# Antibody Fv variants against ribosomal protein uS8

The target is bacterial small ribosomal subunit protein uS8.

Target sequence: MLQVMSYVNAPIHDLLIRIKNAYMARKPLVEGVSFSNFKQQVLELLKQYGFIKNLEIVEEDGKKFINIYLNPVKDSINDIPNVKFYSKPSRAWYVRSKDIHTVAGGKGIGIISTSQGLMAAHVAKQKKIGGELIAEIY

Starting Fv, with heavy and light chains each numbered sequentially: VH: QVQLVQSGAEVKKPGASVKVSCKASGYSITLNIAHWVRQAPGQGLEWMGRIYPLMGKTKYAPRLQDRVTMTRDTSTSTVYMELSSLRSEDTAVYYCARYYTTGVFKYWGQGTTVTVSS VL: DVVMTQSPLSLPVTLGQPASISCKSSQSLEKNKSNTFLHWFQQRPGQSPRRLIYKVGNLDSGVPDRFSGSGSGTDFTLKISRVEAEDVGVYYCMQSLKAPKTFGQGTRLEIK

Folding the sequences together gives this model.
Amino acid sequence: MLQVMSYVNAPIHDLLIRIKNAYMARKPLVEGVSFSNFKQQVLELLKQYGFIKNLEIVEEDGKKFINIYLNPVKDSINDIPNVKFYSKPSRAWYVRSKDIHTVAGGKGIGIISTSQGLMAAHVAKQKKIGGELIAEIY
Amino acid sequence: QVQLVQSGAEVKKPGASVKVSCKASGYSITLNIAHWVRQAPGQGLEWMGRIYPLMGKTKYAPRLQDRVTMTRDTSTSTVYMELSSLRSEDTAVYYCARYYTTGVFKYWGQGTTVTVSS
Amino acid sequence: DVVMTQSPLSLPVTLGQPASISCKSSQSLEKNKSNTFLHWFQQRPGQSPRRLIYKVGNLDSGVPDRFSGSGSGTDFTLKISRVEAEDVGVYYCMQSLKAPKTFGQGTRLEIK
């Protein structure tokens, strides 16, 4: 049976799994990710916080794709990010700003979808807004 | 500035093969899709196919797919187009063209003349 | 394959006069209202093709603003408001919505 995720978040879970798997395989990139605005926003956030090197939007045959450039993996323990998903098969995980906590002792970020857009969870806390906590990456 | 420099002119006999190179320089273009387009004398432009230089993934025009092979060498930023079983109608100028983020075929090589005659 | 049909195939123009080139596709080139995959190229005598306009009406950098593109669906037009001597060459439309990418036959622009 397909897992129960909000339809908005399932492509993001697939994306983060693909990135983790590519890191584990020591690939320099993830090629040909189908484009969506939401995926781009997540990836820009990951780039901002150093979890990926860069991204590129490529348009071919009327379709947009995202190529994701990964950081080099020299030390598998330290250079491969961990991902914890919060949207479980049962339901989306909503948090209030006051309930947002530090990720991995400050070494990671929470990815949260808010009324003001996608952001790092600690930024949402500073703005005193809650949202849907999608995942944590560290 | 991006520059695409192609290999020199070739004269071939029917049934032979030709391999044309296209080297990119300037900023990093390893992310750009490379296309090949040809132009027979006095004729228009015909798309032959494309290659993603980094991973080597290809797509060919159906009319040519049995005879065309595109490859690359990422260490030299060079893509190659090889056309086998040459016929006189393959006489043309062969262009490499690179996709850039704003659209298709932003950058073009100088062209390589291939003449197929007995 | 998407067939691209240009007219006229030969276009003699007096210097300083406007020029207009039509391009019709056998299928719509619109993916959505804001995304139409029709492009224009110029090939001066003895040179490689040069992109002028992408996605109907967007001028490339370095292209003079006397060039403009318009159209929708299957019907497209390239216009030159005042033809200059440097505009001599062959103009091609091209679609990038469906593989294989296809070009029009070309329109030869000459100064008469």
């Amino acid at each position: 049976m397909l897992q129960v995720m909000s339809y908005v978040n399932a492509p993001i879970h697939d994306l983060l799994i693909r990135i983790k798997n590519a890191y584990m395989a020591r690939k320099p990139l993830v090629e040909g990710v189908s484009f969506s605005n939401f995926k781009q926003q997540v990836l820009e956030l990951l780039k901002q916080y150093g979890f990926i090197k860069n991204l590129e939007i490529v348009e071919e045959d009327g379709k947009k794709f995202i190529n994701i450039y990964l950081n080099p993996v020299k030390d598998s323990i330290n250079d491969i990010p961990n991902v914890k998903f919060y949207s479980k098969p049962s339901r989306a995980w909503y948090v209030r700003s006051k309930d947002i906590h530090t990720v991995a002792g400050g070494k990671g970020i929470g990815i949260i979808s808010t009324s003001q857009g996608l952001m790092a969870a600690h930024v949402a806390k500073q703005k005193k807004i809650g949202g849907e906590l999608i995942a944590e990456i560290y | 500035q991006v520059q695409l420099v192609q290999s020199g002119a070739e004269v071939k006999k029917p049934g032979a093969s030709v391999k044309v190179s296209c080297k990119a320089s300037g900023y990093s273009i390893t992310l750009n899709i490379a296309h090949w387009v040809r132009q027979a004398p006095g004729q228009g432009l015909e798309w032959m196919g494309r290659i993603y230089p980094l991973m080597g993934k290809t797509k060919y025009a159906p009319r040519l797919q049995d005879r065309v092979t595109m490859t690359r060498d990422t260490s030299t930023s060079t893509v190659y187009m090889e056309l086998s079983s040459l016929r006189s109608e393959d006489t043309a100028v062969y262009y490499c063209a690179r996709y850039y983020t704003t659209g298709v075929f932003k950058y073009w090589g100088q062209g390589t003349t291939v003449t197929v005659s007995s | 394959d998407v067939v691209m049909t240009q007219s006229p195939l030969s276009l003699p123009v007096t210097l300083g006069q406007p020029a207009s080139i039509s391009c019709k596709s056998s299928q719509s080139l619109e993916k959505n209202k804001s995304n139409t995959f029709l492009h224009w190229f110029q090939q001066r005598p003895g040179q490689s093709p040069r992109r002028l306009i992408y996605k109907v009406g967007n001028l490339d950098s370095g292209v003079p603003d006397r060039f403009s593109g318009s159209g929708s669906g299957t019907d497209f037009t390239l216009k030159i408001s005042r033809v200059e001597a440097e505009d001599v060459g062959v103009y091609y439309c091209m679609q990038s919505l469906k593989a294989p990418k296809t070009f029009g036959q070309g329109t030869r622009l000459e100064i008469k």

Every structure and binding effect described here is predicted by computation rather than measured.

## The heavy CDR2 region and its neighbors

Trial 1 combines heavy Ile33Glu, heavy Tyr52His and light Lys55His. Originally, the isoleucine rests against target Val58 and Glu60, the tyrosine hydrogen-bonds to Glu60, and the lysine forms a salt bridge with target Glu59. The calculation disfavors the variant and yields no reliable pose. Adding an acid and removing a positive charge probably suits this acidic strand poorly.

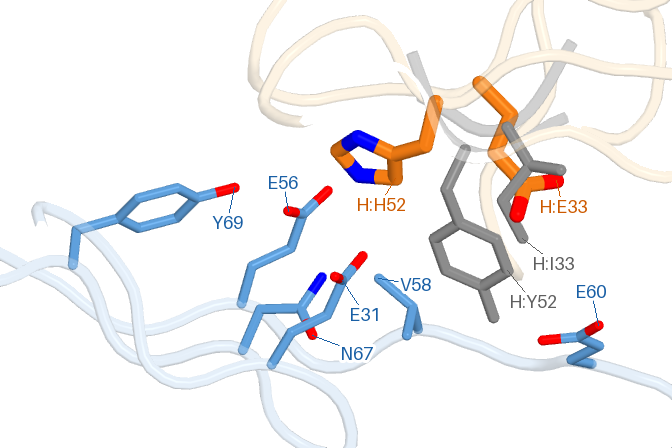
Heavy Tyr52His and Ile33Glu near target Val58 and Glu60, with old side chains gray, new ones orange and target residues blue. Throughout, dashed lines are the polar contacts of just the one model drawn; the text goes by what most predictions agree on, which may be fewer bonds.

Trial 2 makes heavy Leu54Pro, heavy Thr101Arg and light Ser96Gly. The leucine lies against target Leu29, the threonine grazes target Glu56 and Ile57, and the serine grazes target Asp61 and Gly62. This set is disfavored, and its placement is uncertain. Proline may distort heavy CDR2, although the effects cannot be separated.

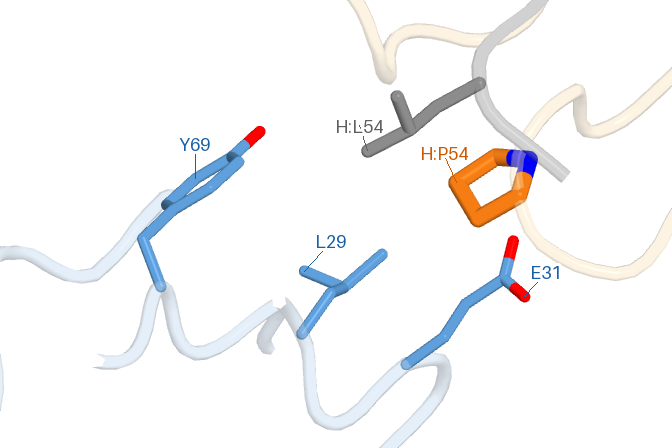
Heavy Leu54Pro with target Leu29, Glu31 and Tyr69.

Trial 3 introduces heavy Thr30Gly, Leu54Tyr and Gly103Gln. Of the old residues, only the leucine has a steady partner, target Leu29. The calculation favors the variant, which becomes the working design. Heavy Tyr54 spans target Pro28, Leu29 and Glu31, and the backbones of heavy residues 54 and 55 hydrogen-bond to that glutamate. Heavy Asn32 gains contact with target Glu56 and Val58, while heavy Leu31 and Tyr99 lose contacts. The broader aromatic surface plausibly helps, but its contribution is not isolated.

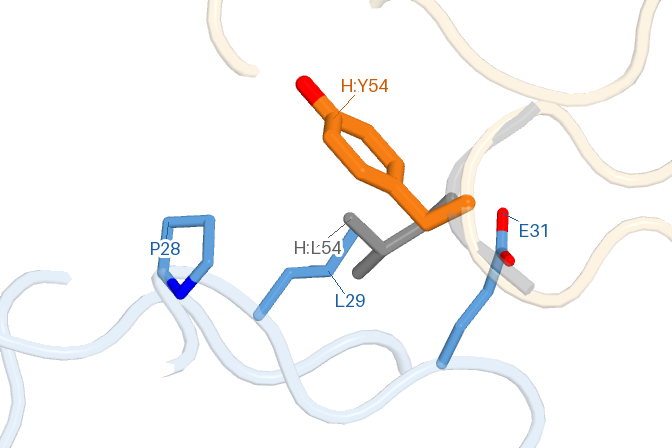
Heavy Leu54Tyr with target Pro28, Leu29 and Glu31, the old binder laid onto the new pose.

## Loops around target residues 56 to 62

Trial 4 joins heavy Pro53Glu with light Lys31Asn and Ala99Leu. The lysine hydrogen-bonds to the backbone of target Gly62, while the proline and alanine brush target Glu31 and Asp61, respectively. The result is strongly disfavored, with no dependable pose. A new carboxylate near target Glu31 and a lost lysine beside the acidic loop could both contribute.

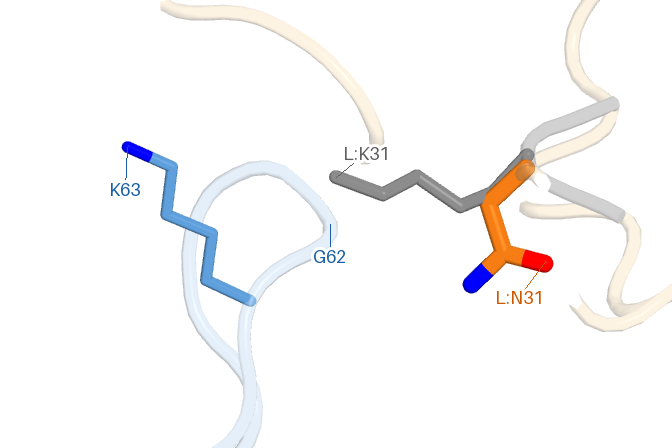
Light Lys31Asn with target Gly62 and Lys63, the variant laid onto the earlier design's pose.

Trial 5 tests heavy Tyr27Ile, heavy Thr102Trp and light Ser96Lys. The tyrosine has no steady target contact, the threonine sits against target Ile57, Val58 and Glu59, and the serine skims target Asp61 and Gly62. The calculation strongly disfavors the combination and cannot place it reliably. Tryptophan may be too bulky for the space that threonine fills along the strand.

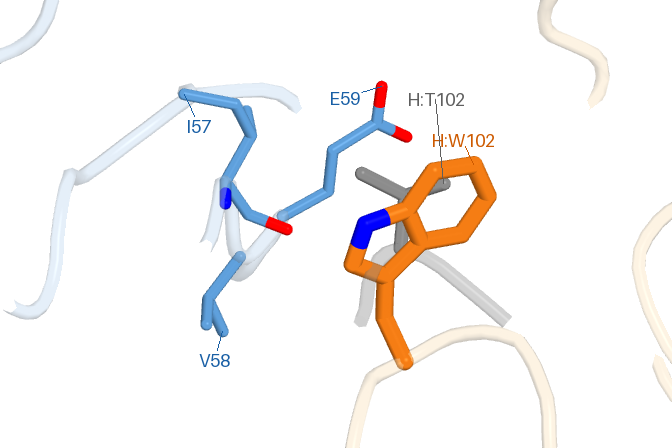
Heavy Thr102Trp with target Ile57, Val58 and Glu59.

Trial 6 makes heavy Thr101Gly, light Lys33Asp and light Leu97Ile. The threonine lightly contacts target residues 56 to 59, the leucine grazes target Asp61 and Gly62, and the lysine has no lasting partner on the target. These changes are favored and enter the working design. The backbone of heavy Gly101 now hydrogen-bonds to target Glu56, whereas neither light change adds a contact. Glycine may let the main chain approach the target more closely.

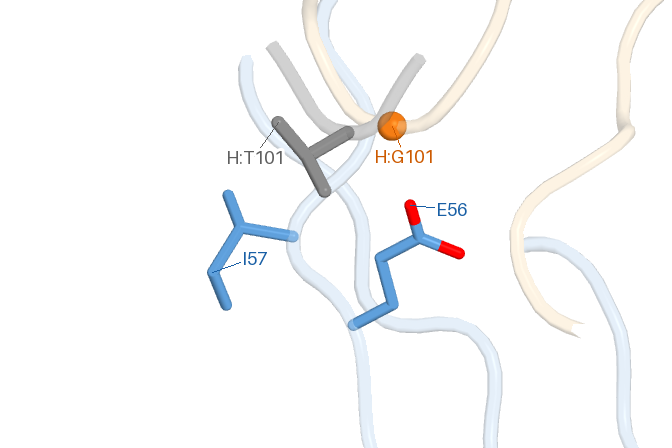
Heavy Thr101Gly with target Glu56 and Ile57.

## The rim of the interface

Trial 7 combines heavy Ile29Pro, heavy Tyr100Arg and light Ser96Met. The isoleucine leans on target Tyr69; the tyrosine just reaches target Glu56, and the serine target Asp61 and Gly62. The calculation disfavors the set. Heavy Arg100 forms a salt bridge with target Glu56, but heavy Pro29 retains little contact with target Tyr69, and heavy Tyr52, Tyr54 and Thr102 all lose interactions. Those losses appear to outweigh the new charge pair.

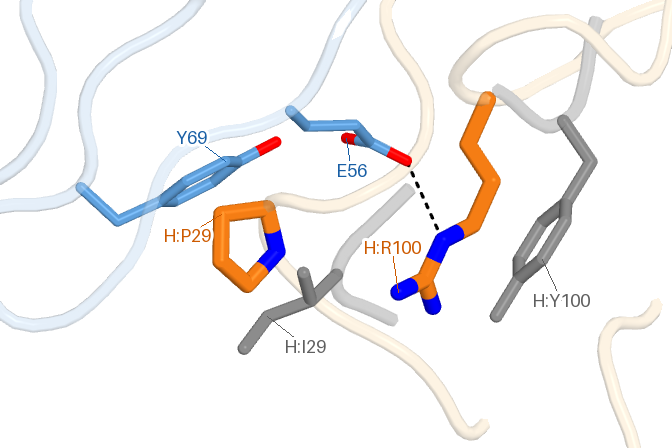
Heavy Ile29Pro and Tyr100Arg with target Glu56 and Tyr69, the old binder laid onto the new pose.

Trial 8 pairs heavy Ile29Leu and Pro53Ile with the reversion light Ile97Leu. The old residues respectively contact target Tyr69, brush Glu31, and skim Asp61 and Gly62. This variant is also disfavored. Neither new heavy residue holds a target contact, and heavy Asn32, Tyr52 and Tyr54 lose some packing. The replaced heavy residues may help hold their loops in shape.

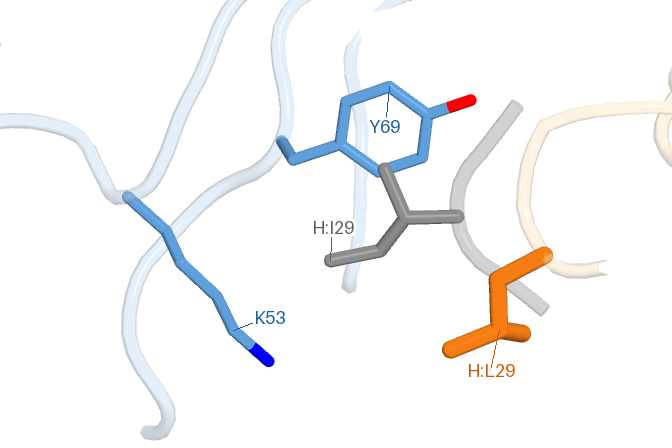
Heavy Ile29Leu with target Lys53 and Tyr69.

Trial 9 makes heavy Pro53Asn and light Lys98Tyr, at positions in marginal contact with target Glu31 and Asp61, respectively. The calculation disfavors the pair. Light Tyr98 remains peripheral, heavy Asn53 has no steady target contact, and heavy Tyr52 no longer rests on target Glu31. This fits a role for proline in positioning its neighbor.

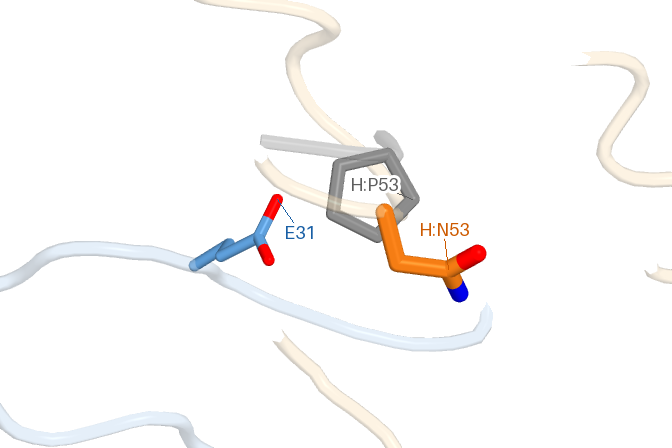
Heavy Pro53Asn with target Glu31.

## Side chains facing the target's glutamates

Trial 10 introduces heavy Arg50Tyr, heavy Tyr99Asn and light Ile97Arg. The old arginine forms a salt bridge with target Glu60, the tyrosine grazes target Glu59, and the isoleucine skims target Asp61 and Gly62. The calculation is roughly neutral, so the working design stays. Heavy Tyr50 still lies against target Glu60 and hydrogen-bonds to Asp61, while heavy Asn99 hydrogen-bonds to Glu60. These neutral donors may compensate for the missing salt bridge.

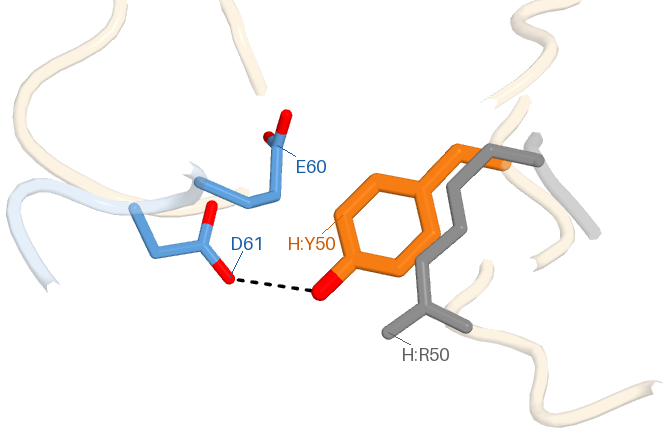
Heavy Arg50Tyr with target Glu60 and Asp61.

Trial 11 tests heavy Tyr52Met, Tyr54Phe and Gly101Leu. Heavy Tyr52 touches target Glu31 and hydrogen-bonds to Glu60, heavy Tyr54 covers target Pro28 and Leu29, and the glycine backbone bonds to target Glu56. The variant is disfavored. Phenylalanine preserves the contacts at its position, but methionine meets target Glu31 and Phe65 without the Glu60 bond, and leucine merely rests against target Glu56. The lost hydrogen bonds are the likely cost.

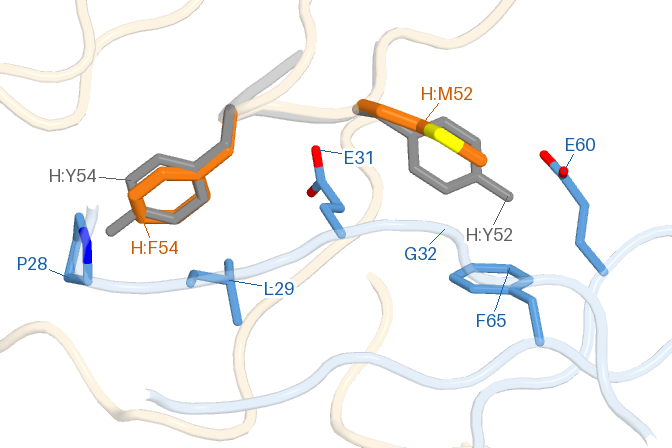
Heavy Tyr54Phe and Tyr52Met with target Pro28, Leu29, Glu31, Glu60 and Phe65.

Trial 12 combines heavy Pro53Tyr with light Lys55His and Lys98His. Light Lys55 pairs with target Glu59, while the proline and light Lys98 just reach target Glu31 and Asp61, respectively. The calculation disfavors this by a wide margin and gives no trustworthy pose. Histidine is shorter than lysine and mostly uncharged, so it probably cannot sustain the salt bridge, and replacing proline may also unsettle heavy CDR2.

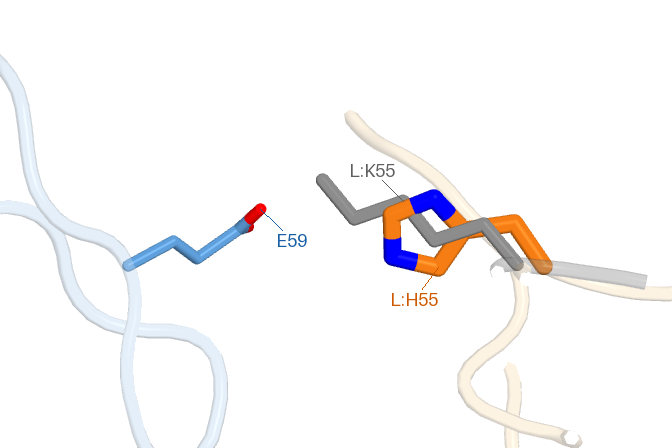
Light Lys55His with target Glu59.

Trial 13 makes heavy Met55Ser and Tyr100Lys. The methionine bonds to target Glu31 through its backbone, and the tyrosine brushes target Glu56. The pair is favored by the calculation and carried forward. Heavy Ser55 adds a side-chain hydrogen bond to target Glu31, and heavy Leu31 regains target Tyr69, while heavy Lys100 has no steady target contact. The small hydroxyl donor may explain the gain, although heavy Tyr54 and Gly101 lose backbone hydrogen bonds.

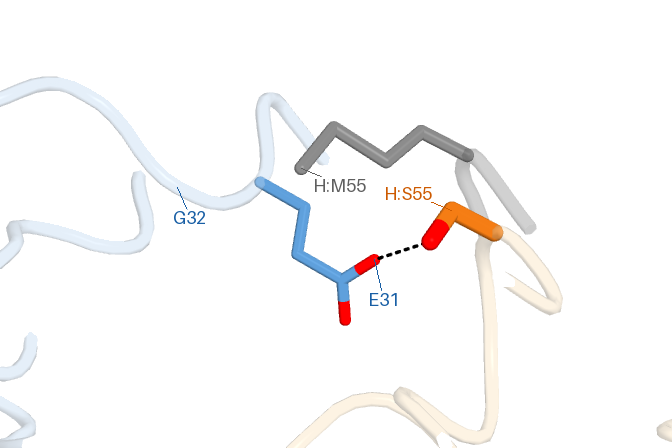
Heavy Met55Ser with target Glu31 and Gly32.

Trial 14 joins heavy Tyr99Gln with light Asn35Asp and Phe37Tyr. The old tyrosine grazes target Glu59, the phenylalanine lies against target Glu59 and Gly62, and the asparagine lacks a steady target contact. The calculation favors the set, and the working design takes it up. Heavy Gln99 hydrogen-bonds to the backbone of target Glu59, heavy Gly101 recovers its bond to target Glu56, and light Tyr37 keeps the ring's contacts. These bonds may outweigh lost contacts at heavy Ile33, Ser55 and Thr102, as well as possible repulsion between light Asp35 and target Glu59.

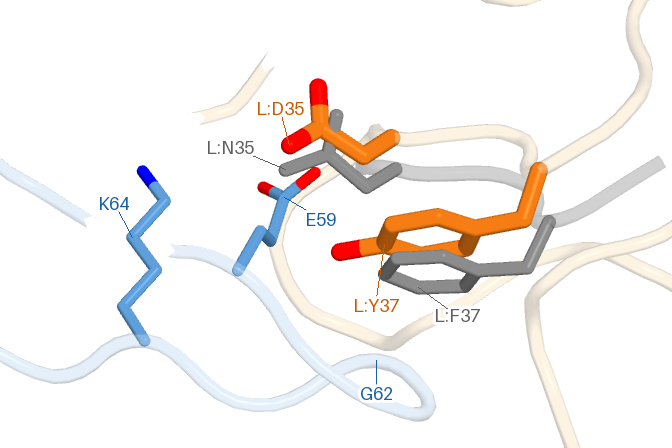
Light Phe37Tyr and Asn35Asp with target Glu59, Gly62 and Lys64.

Trial 15 introduces heavy Tyr52Arg and Lys100Asp. The tyrosine lies against target Glu31 and Glu60, hydrogen-bonding to the latter, and the lysine now grazes target Glu56. The pair is disfavored. Arginine forms a salt bridge with Glu60, and heavy Asn32 and light Tyr37 gain hydrogen bonds, but the aspartate sits close to target Glu56. Repulsion there, loss of the aromatic ring, or both may be responsible.

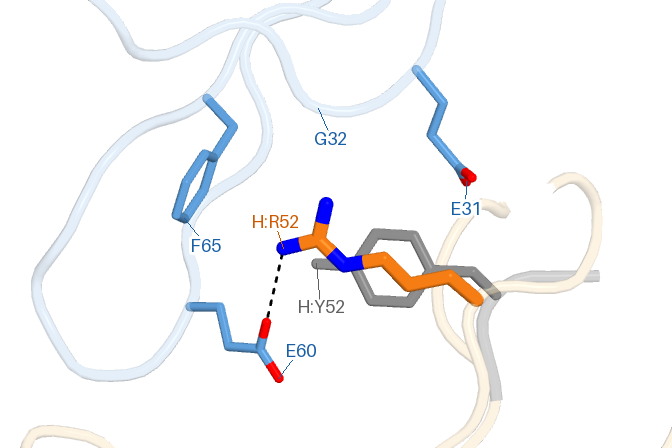
Heavy Tyr52Arg with target Glu31, Gly32, Glu60 and Phe65.

## The whole interface

The best design comes from trial 14 and also carries the changes of trials 3, 6 and 13. The calculation strongly favors it over the start, with moderate confidence in the predicted interface.

Final Fv: VH: QVQLVQSGAEVKKPGASVKVSCKASGYSIGLNIAHWVRQAPGQGLEWMGRIYPYSGKTKYAPRLQDRVTMTRDTSTSTVYMELSSLRSEDTAVYYCARQKGTQVFKYWGQGTTVTVSS VL: DVVMTQSPLSLPVTLGQPASISCKSSQSLEKNDSDTYLHWFQQRPGQSPRRLIYKVGNLDSGVPDRFSGSGSGTDFTLKISRVEAEDVGVYYCMQSIKAPKTFGQGTRLEIK

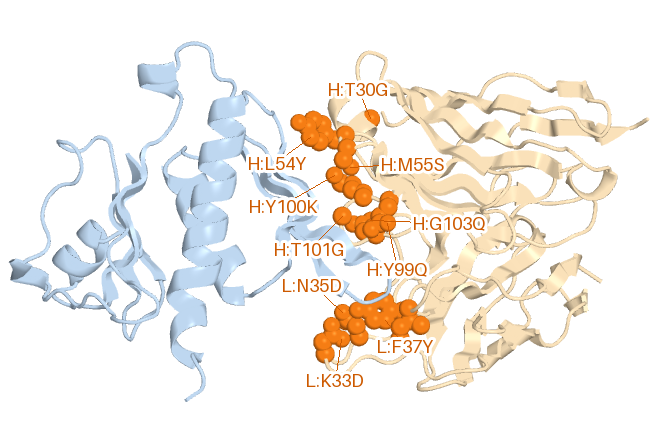
The final complex, with the target pale blue, the binder pale orange and side chains that differ from the start as orange spheres.

The predictions favor a binder that surrounds the target's acidic stretch from Glu56 to Asp61 with well-placed cations and hydrogen-bond donors. Light Lys55 pairs with target Glu59, heavy Arg50 with target Glu60, and heavy Lys59 and light Lys101 with target Asp61. Neutral donors may be able to stand in for the arginine. Aromatic rings suit heavy 52, where tyrosine also bonds to target Glu60, heavy 54 over target Pro28 and Leu29, and light 37 beside target Glu59 and Gly62. Small or polar residues complete the fit: heavy Ser55 bonds to target Glu31, and heavy Gln99, Gly101 and Thr102 bond to the target strand's backbone.

Because every trial combines changes, these preferences remain inferences. The predictions argue against bulky residues at heavy 101 and 102, and against replacing heavy Ile29, Tyr52 or Pro53, or light Lys55 or Ser96. They also mostly disfavor new acids beside the target's carboxylates, although light Asp35 is tolerated. They do not favor an added salt bridge that comes at the expense of existing packing and hydrogen bonds.